Mutating a nanobody against an ester cyclase

The target is an ester cyclase from the Terrabacteria group: MTLNPMDFATRFFKGQDELKGLLKPELCAPTYVAEIVGFPPMDAAGHGEFGRAFYAAFPDIYHTIDEALSTDDGIVVRFTLRGTHKAPFMGIPATNRVITVSAIVLLTVVNDQVTHLRAIFDQLGMMRQLGVVPS

The starting nanobody, numbered sequentially along its chain, is: QVQLVETGGGSVQAGDSLTLSCAASERINSFYTIGWYRQVPGKEREPVAALFISIRLPNYADSVEGRFTISRDNAKNTMYLRMSSLKPEDTAVYYCAAIRVFSPRGEPDYWGQGTQVTVSS

All structures and binding effects here are computed, not measured, and may be mistaken.

The first mutant is Ile55→Leu + Ile99→Val. The binder's Ile55, in CDR2, rests against the target's Gln123, Leu124 and Met127, and Ile99, in CDR3, against target Met90. If this pair is tested, it should come out far behind the parent sequence, here the starting nanobody. No reliable complex emerges, and either of these conservative changes could be responsible.

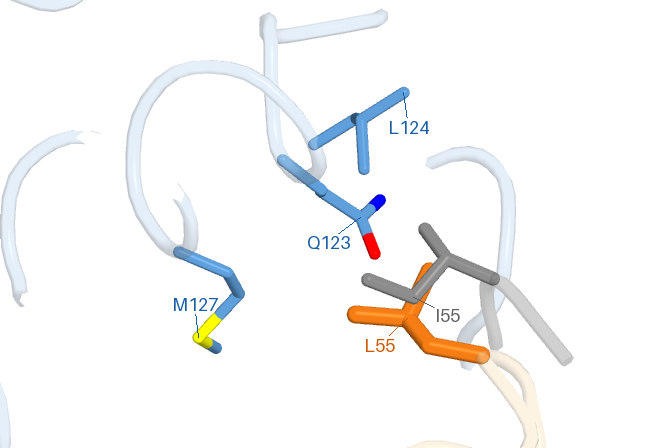
Ile55→Leu beside target Gln123, Leu124 and Met127, with the old side chain gray, the new one orange and target residues blue. Here and below, any dashes link polar atoms that lie close in one sampled model; some don't hold up in repeat predictions, and the text doesn't count them.

Phe102→Glu replaces a CDR3 ring nestled among the target's Phe50, Ala53, Phe54, Phe89 and Met90. With glutamate, the binder is expected to bind much less avidly. The model finds no convincing pose, probably because burying a charge among these nonpolar side chains is costly.

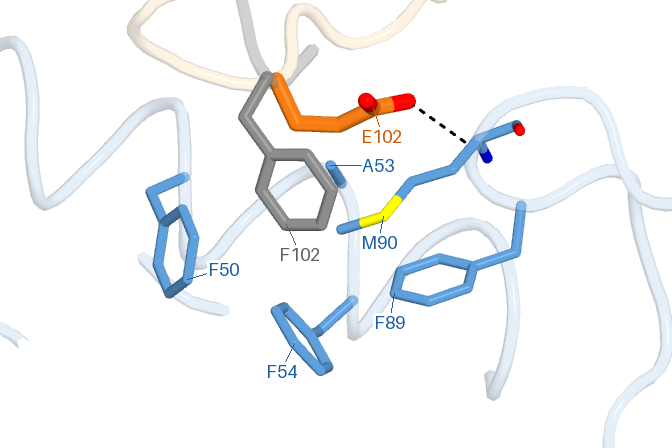
Phe102→Glu with target Phe50, Ala53, Phe54, Phe89 and Met90.

Glu107→Ile changes a CDR3 residue that only grazes target Pro88. It is predicted to make binding far weaker, leaving the pose uncertain. So slight a contact does not explain the loss.

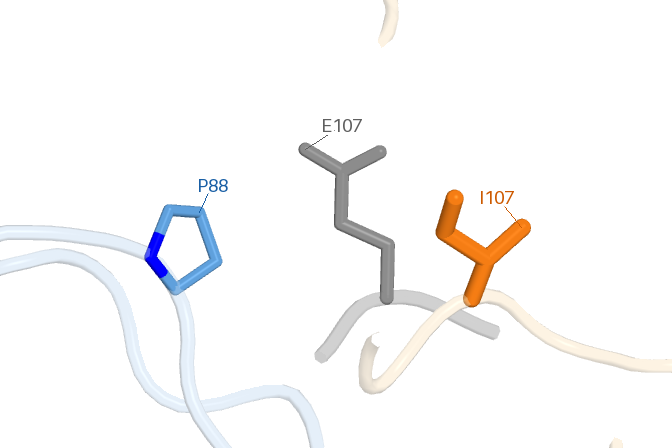
Glu107→Ile near target Pro88.

Ile55→Phe + Leu57→Asp + Ser103→Arg + Pro104→Val alters CDR2 and CDR3. Besides Ile55, it replaces Leu57, which lies on target Leu124 and Val133, Ser103, which brushes target Ala53, and Pro104, which meets target Arg52. This mutant should come out far behind the parent sequence, with no dependable pose. Aspartate seems ill suited to Leu57's greasy neighbors, but its effect is not isolated.

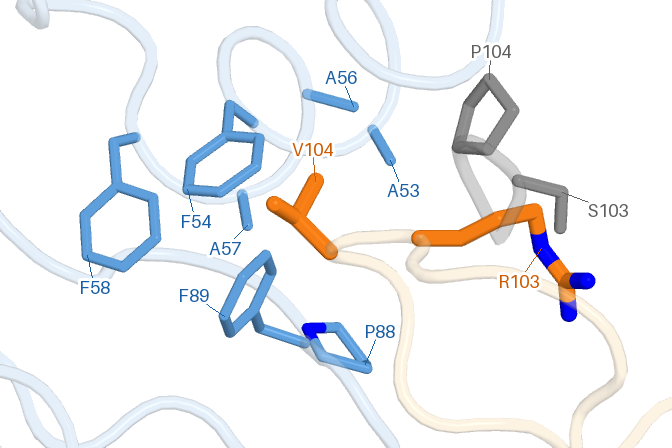
Pro104→Val + Ser103→Arg overlaid on the parent pose, near target Ala53, Phe54, Ala56 and Phe89.

In Phe52→Met + Ser103→Tyr, the CDR2 ring being replaced sits against the target's Met90, Ile92, Met127 and Val132, while Ser103 has only its light touch on target Ala53. The binder is predicted to hold the target much less tightly, and the model cannot place it. Flexible methionine might fill the ring's space poorly, or tyrosine might crowd CDR3.

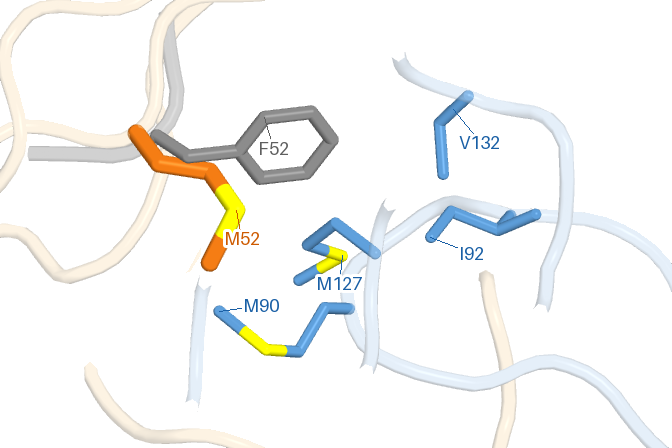
Phe52→Met overlaid on the parent pose, with target Met90, Ile92, Met127 and Val132.

Tyr32→Asn + Ser54→Pro + Leu57→Lys + Phe102→Leu spans all the CDRs. Tyr32, in CDR1, lies on target Phe39 and Pro40, Ser54 touches target Gly38 and hydrogen-bonds to Gln123, and Leu57 and Phe102 occupy their nonpolar patches. Predicted binding becomes far weaker, without a credible pose. Lost ring surface, a lost hydroxyl and an added charge could each contribute.

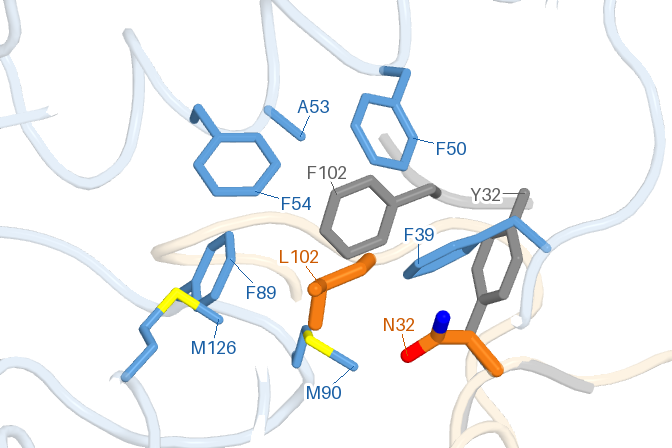
Phe102→Leu + Tyr32→Asn overlaid on the parent pose, with target Phe39, Phe50, Phe54, Phe89 and Met90.

Pro104→Ile replaces just the CDR3 proline against target Arg52. If tested, it should come out ahead of the parent sequence. Ile104 settles on Ala56 in a target helix, and the pose shifts. In CDR1, Asn29 reaches target Pro40, Ser30 hydrogen-bonds to the backbone of target Gly38, and Phe31 meets target Phe39, while Tyr32 and Ile99 lose their contacts. A freer backbone and a branched nonpolar side chain may let the nanobody seat itself better. This mutant becomes the parent sequence.

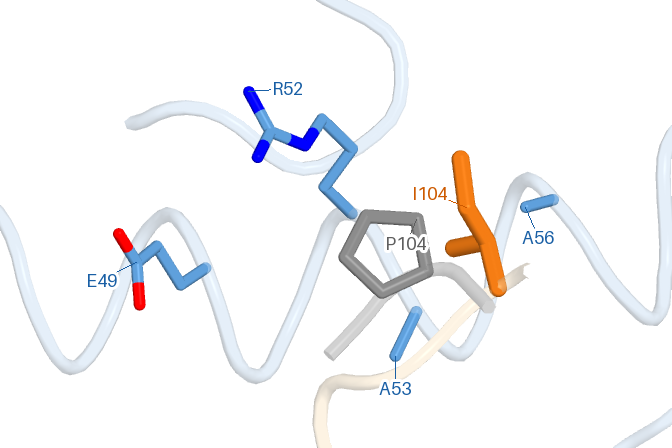
Pro104→Ile with target Glu49, Arg52, Ala53 and Ala56.

Next comes Phe31→Trp + Phe52→Ile + Leu57→Phe + Gly106→Tyr. Phe31 now covers target Phe39, Pro40 and Met42, Phe52 keeps its patch, Leu57 touches target Leu124, Met127 and Val133, and Gly106 in CDR3 skims target Pro88. With these mutations, the binder is expected to bind far less avidly. No trustworthy pose remains, suggesting that shape matters as well as hydrophobicity.

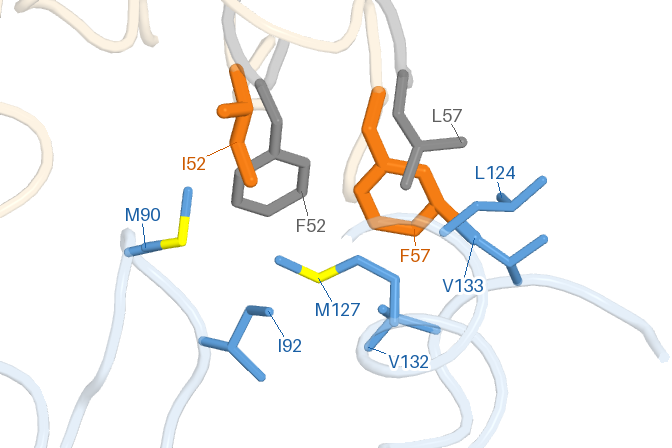
Leu57→Phe + Phe52→Ile with target Met90, Ile92, Leu124, Met127, Val132 and Val133.

Ser30→Thr adds a methyl group to the serine bonded to target Gly38. It makes predicted binding weaker. Thr30 has no lasting contact, and Asn29 and Phe31 lose packing on the target's Phe39–Pro40 loop, although Tyr32 picks up target Phe39 and Met90 and Ile99 regains Met90. The branch may disturb how CDR1 sits.

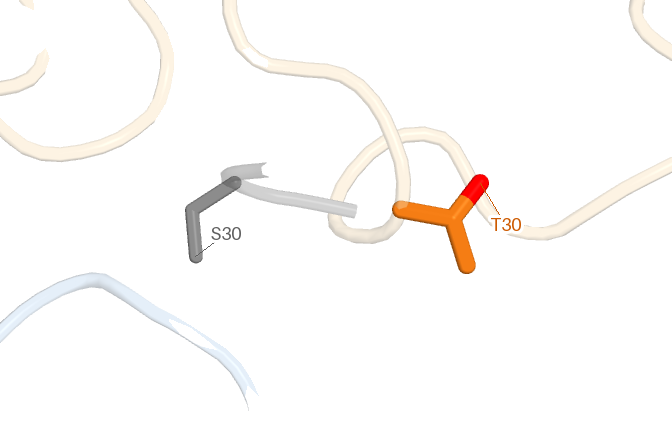
Ser30→Thr, with the old binder overlaid on the new pose and no target residue close enough to draw.

Phe52→Tyr + Arg105→Phe changes the ring beside target Met90, Ile92, Met127 and Val132, and a CDR3 arginine at the edge of target Pro88. The pair should come out well behind the parent sequence, with its placement unresolved. Tyrosine's hydroxyl may lack a partner in that nonpolar patch, though Phe105 could also be at fault.

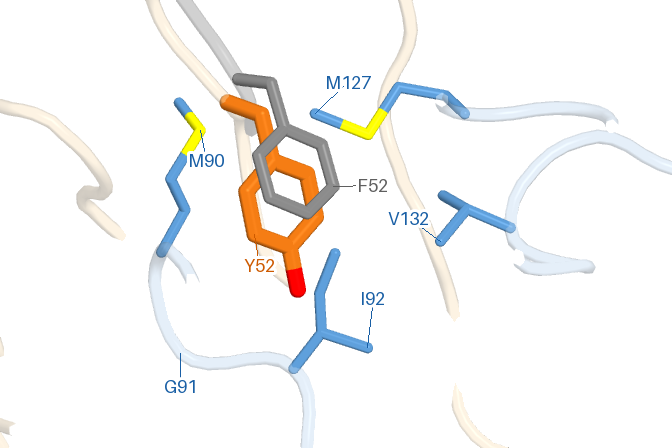
Phe52→Tyr overlaid on the parent pose, with target Met90, Ile92, Met127 and Val132.

Thr33→His + Ser54→Thr + Leu57→Asn + Asn59→Ile replaces Leu57 and several hydrogen-bonding residues. Thr33 in CDR1 bonds to the backbone of target Met90, Ser54 to target Gln123, and Asn59 in CDR2 to the backbone of target Val132. This binder is predicted to grip the target much less firmly, and no clear pose forms. Isoleucine cannot make a side-chain hydrogen bond, which is one possible cause among several.

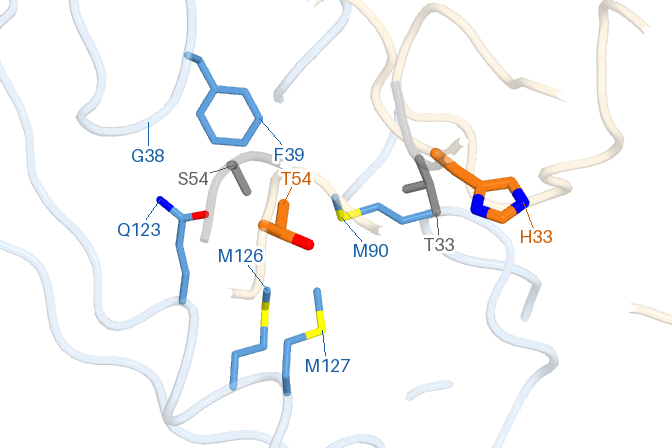
Ser54→Thr + Thr33→His overlaid on the parent pose, with target Gly38, Phe39, Met90 and Gln123.

Arg100→Asp reverses the charge of a CDR3 residue with no persistent target contact. It leaves predicted binding about the same. Asp100 also stays clear of the target, which probably explains the tolerance, though Ile99 gains target Met90 and Ile104 gains target Ala53. The parent sequence keeps Arg100.

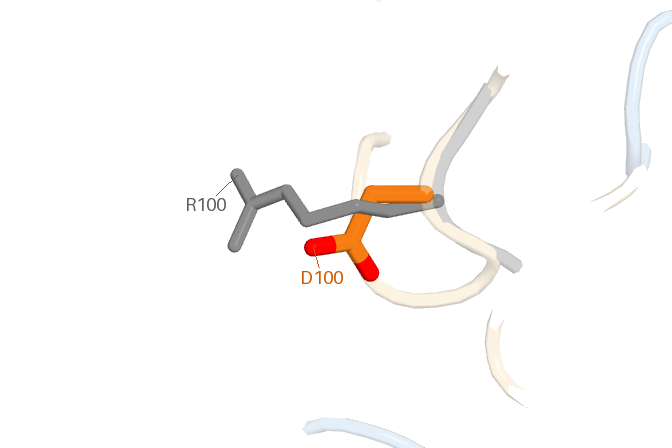
Arg100→Asp, with no target residue close enough to draw.

Phe31→Leu + Phe102→Leu exchanges the ring on target Phe39, Pro40 and Met42, and the ring that now lies on target Glu49 and Phe50. If tested, this mutant should come out behind the parent sequence. Leu102 keeps the same partners, whereas Leu31 holds only Pro40. Reduced CDR1 coverage is a plausible but unproven cause.

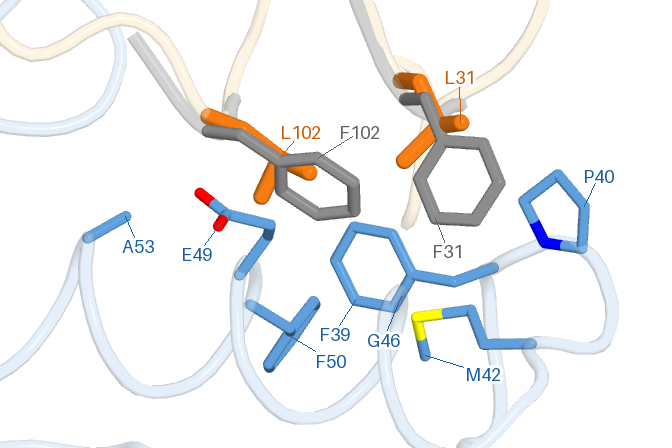
Phe102→Leu + Phe31→Leu with target Phe39, Pro40, Met42, Glu49 and Phe50.

Thr33→Met + Ser54→Gly + Leu57→Tyr + Phe102→Tyr removes the hydroxyls bonded to target Met90 and Gln123, and alters the side chains on target Leu124 and Phe50. The binder is expected to bind far less avidly. The model settles on no pose, perhaps because polar links disappear while bulkier groups need room.

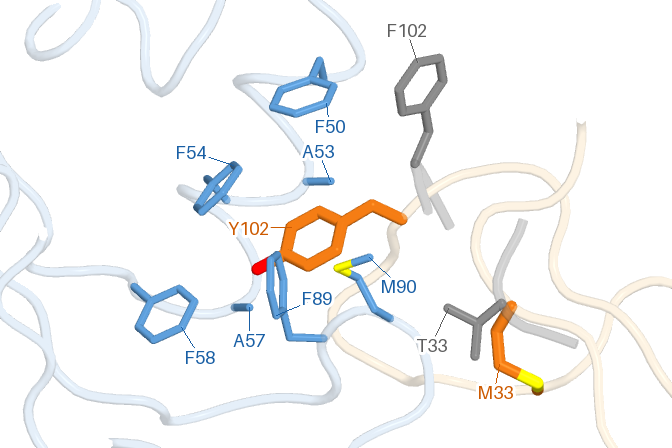
Phe102→Tyr + Thr33→Met overlaid on the parent pose, with target Phe50, Ala53, Phe54, Phe89 and Met90.

Phe31→Tyr + Phe52→Tyr adds hydroxyls to the rings facing the target's Phe39 loop and its Met90–Met127 patch. Computed binding becomes much weaker, and the pose is doubtful. Both mutants carrying Tyr52 fare badly, which casts suspicion on it without isolating it.

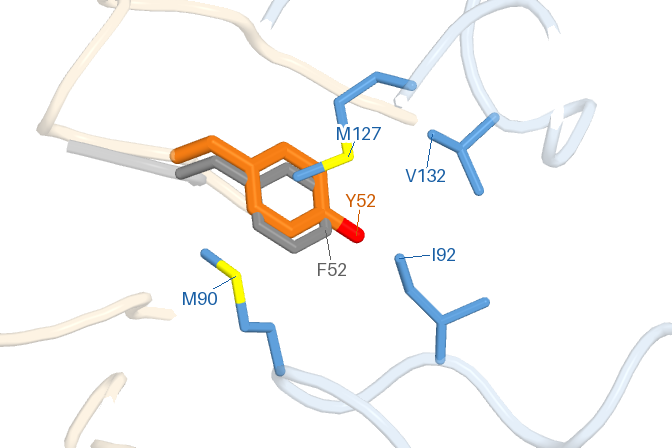
Phe52→Tyr with target Met90, Ile92, Met127 and Val132.

In Tyr32→Phe + Val101→Leu, the tyrosine currently makes no stable contact, and the CDR3 valine touches target Met90. The pair should come out ahead of the parent sequence. Phe32 packs against target Phe39, Ala53 and Met90, and Leu101 reaches target Phe39 and Pro40. Ile99 regains target Met90 and Phe102 adds target Met42, while Asn29 loses Pro40, Ser30 its hydrogen bond and Phe31 its contact with Phe39. Dropping a hydroxyl and lengthening an aliphatic chain may together suit this nonpolar surface. Both mutations join the parent sequence.

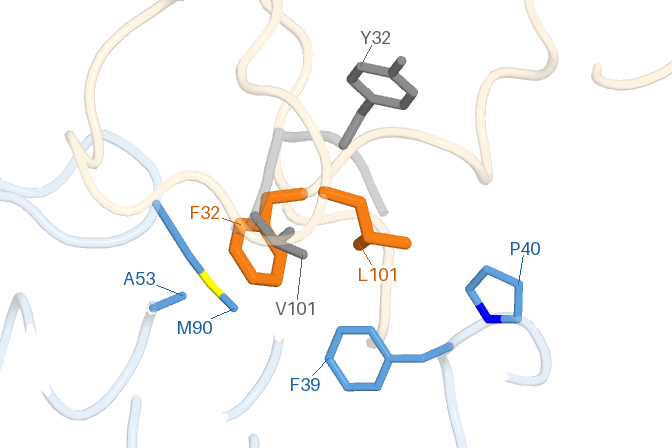
Val101→Leu + Tyr32→Phe with target Phe39, Pro40, Ala53 and Met90.

Ser30→Met + Ile99→Val + Phe102→Ala + Gly106→Asp starts from a Ser30 that no longer holds the target. Ile99 touches target Met90, Phe102 covers target Met42, Glu49 and Phe50, and Gly106 shares a backbone hydrogen bond with target Gly91. With these mutations, the binder is predicted to bind more avidly. Met30 reaches target Pro40, Val99 meets Met90 and Gly91, Ala102 retains only Glu49, and Asp106 lies against Pro88 and Pro93. Ile55 also gains target Met127, and Ile104 target Ala53. Wider contact with the target's loops may offset the lost ring, though no mutation can be credited alone. All are carried forward.

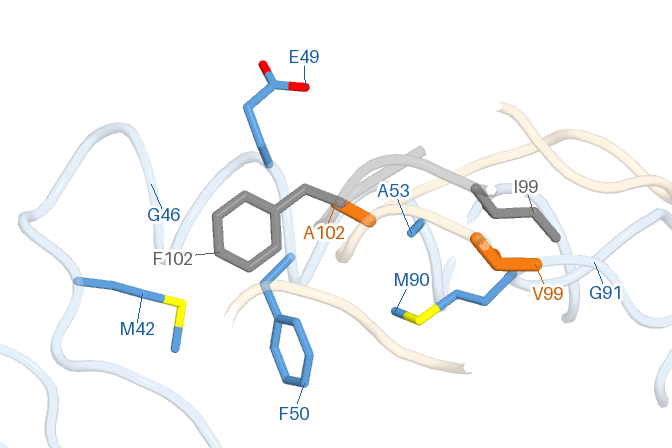
Phe102→Ala + Ile99→Val with target Met42, Glu49, Phe50, Met90 and Gly91.

The best design combines Ser30→Met + Tyr32→Phe + Ile99→Val + Val101→Leu + Phe102→Ala + Pro104→Ile + Gly106→Asp. It is predicted to bind far better than the starting nanobody, in a confidently modelled pose: QVQLVETGGGSVQAGDSLTLSCAASERINMFFTIGWYRQVPGKEREPVAALFISIRLPNYADSVEGRFTISRDNAKNTMYLRMSSLKPEDTAVYYCAAVRLASIRDEPDYWGQGTQVTVSS

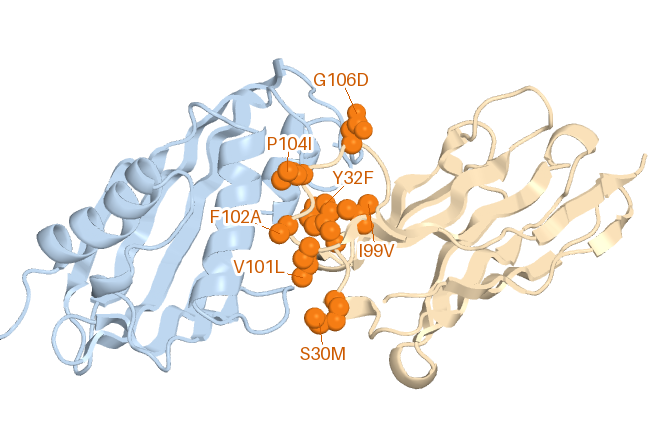
The final complex, with the target pale blue, the binder pale orange and the side chains that differ from the start as orange spheres.

For this target, the predictions favor nonpolar side chains fitted to its loops and helices. The binder's Met30 and Leu101 cover the target's Phe39–Pro40 loop, Phe32 and Val99 meet target Met90, and Ile104, the only gain traced to a single mutation, rests on the helix at target Ala53. In CDR2, they favor keeping Phe52 on target Val132 and Val133, and Ile55 on target Gln123, Leu124 and Met127. Small polar residues complete the fit, with Ser54 bonding to target Gln123 and Asn59 to the backbone of target Val132, while the backbones of Ser103 and Arg105 bond to target Met90 and Gly91.

Position 102 can be small in the final setting, and charge is tolerated at positions 100 and 106. The predictions argue against Glu102, Ile107 and Thr30, each unfavorable alone in the parent sequence where it is tried. They also advise caution in replacing Phe52, Ser54, Ile55 or Leu57, although that evidence comes entirely from combined mutations.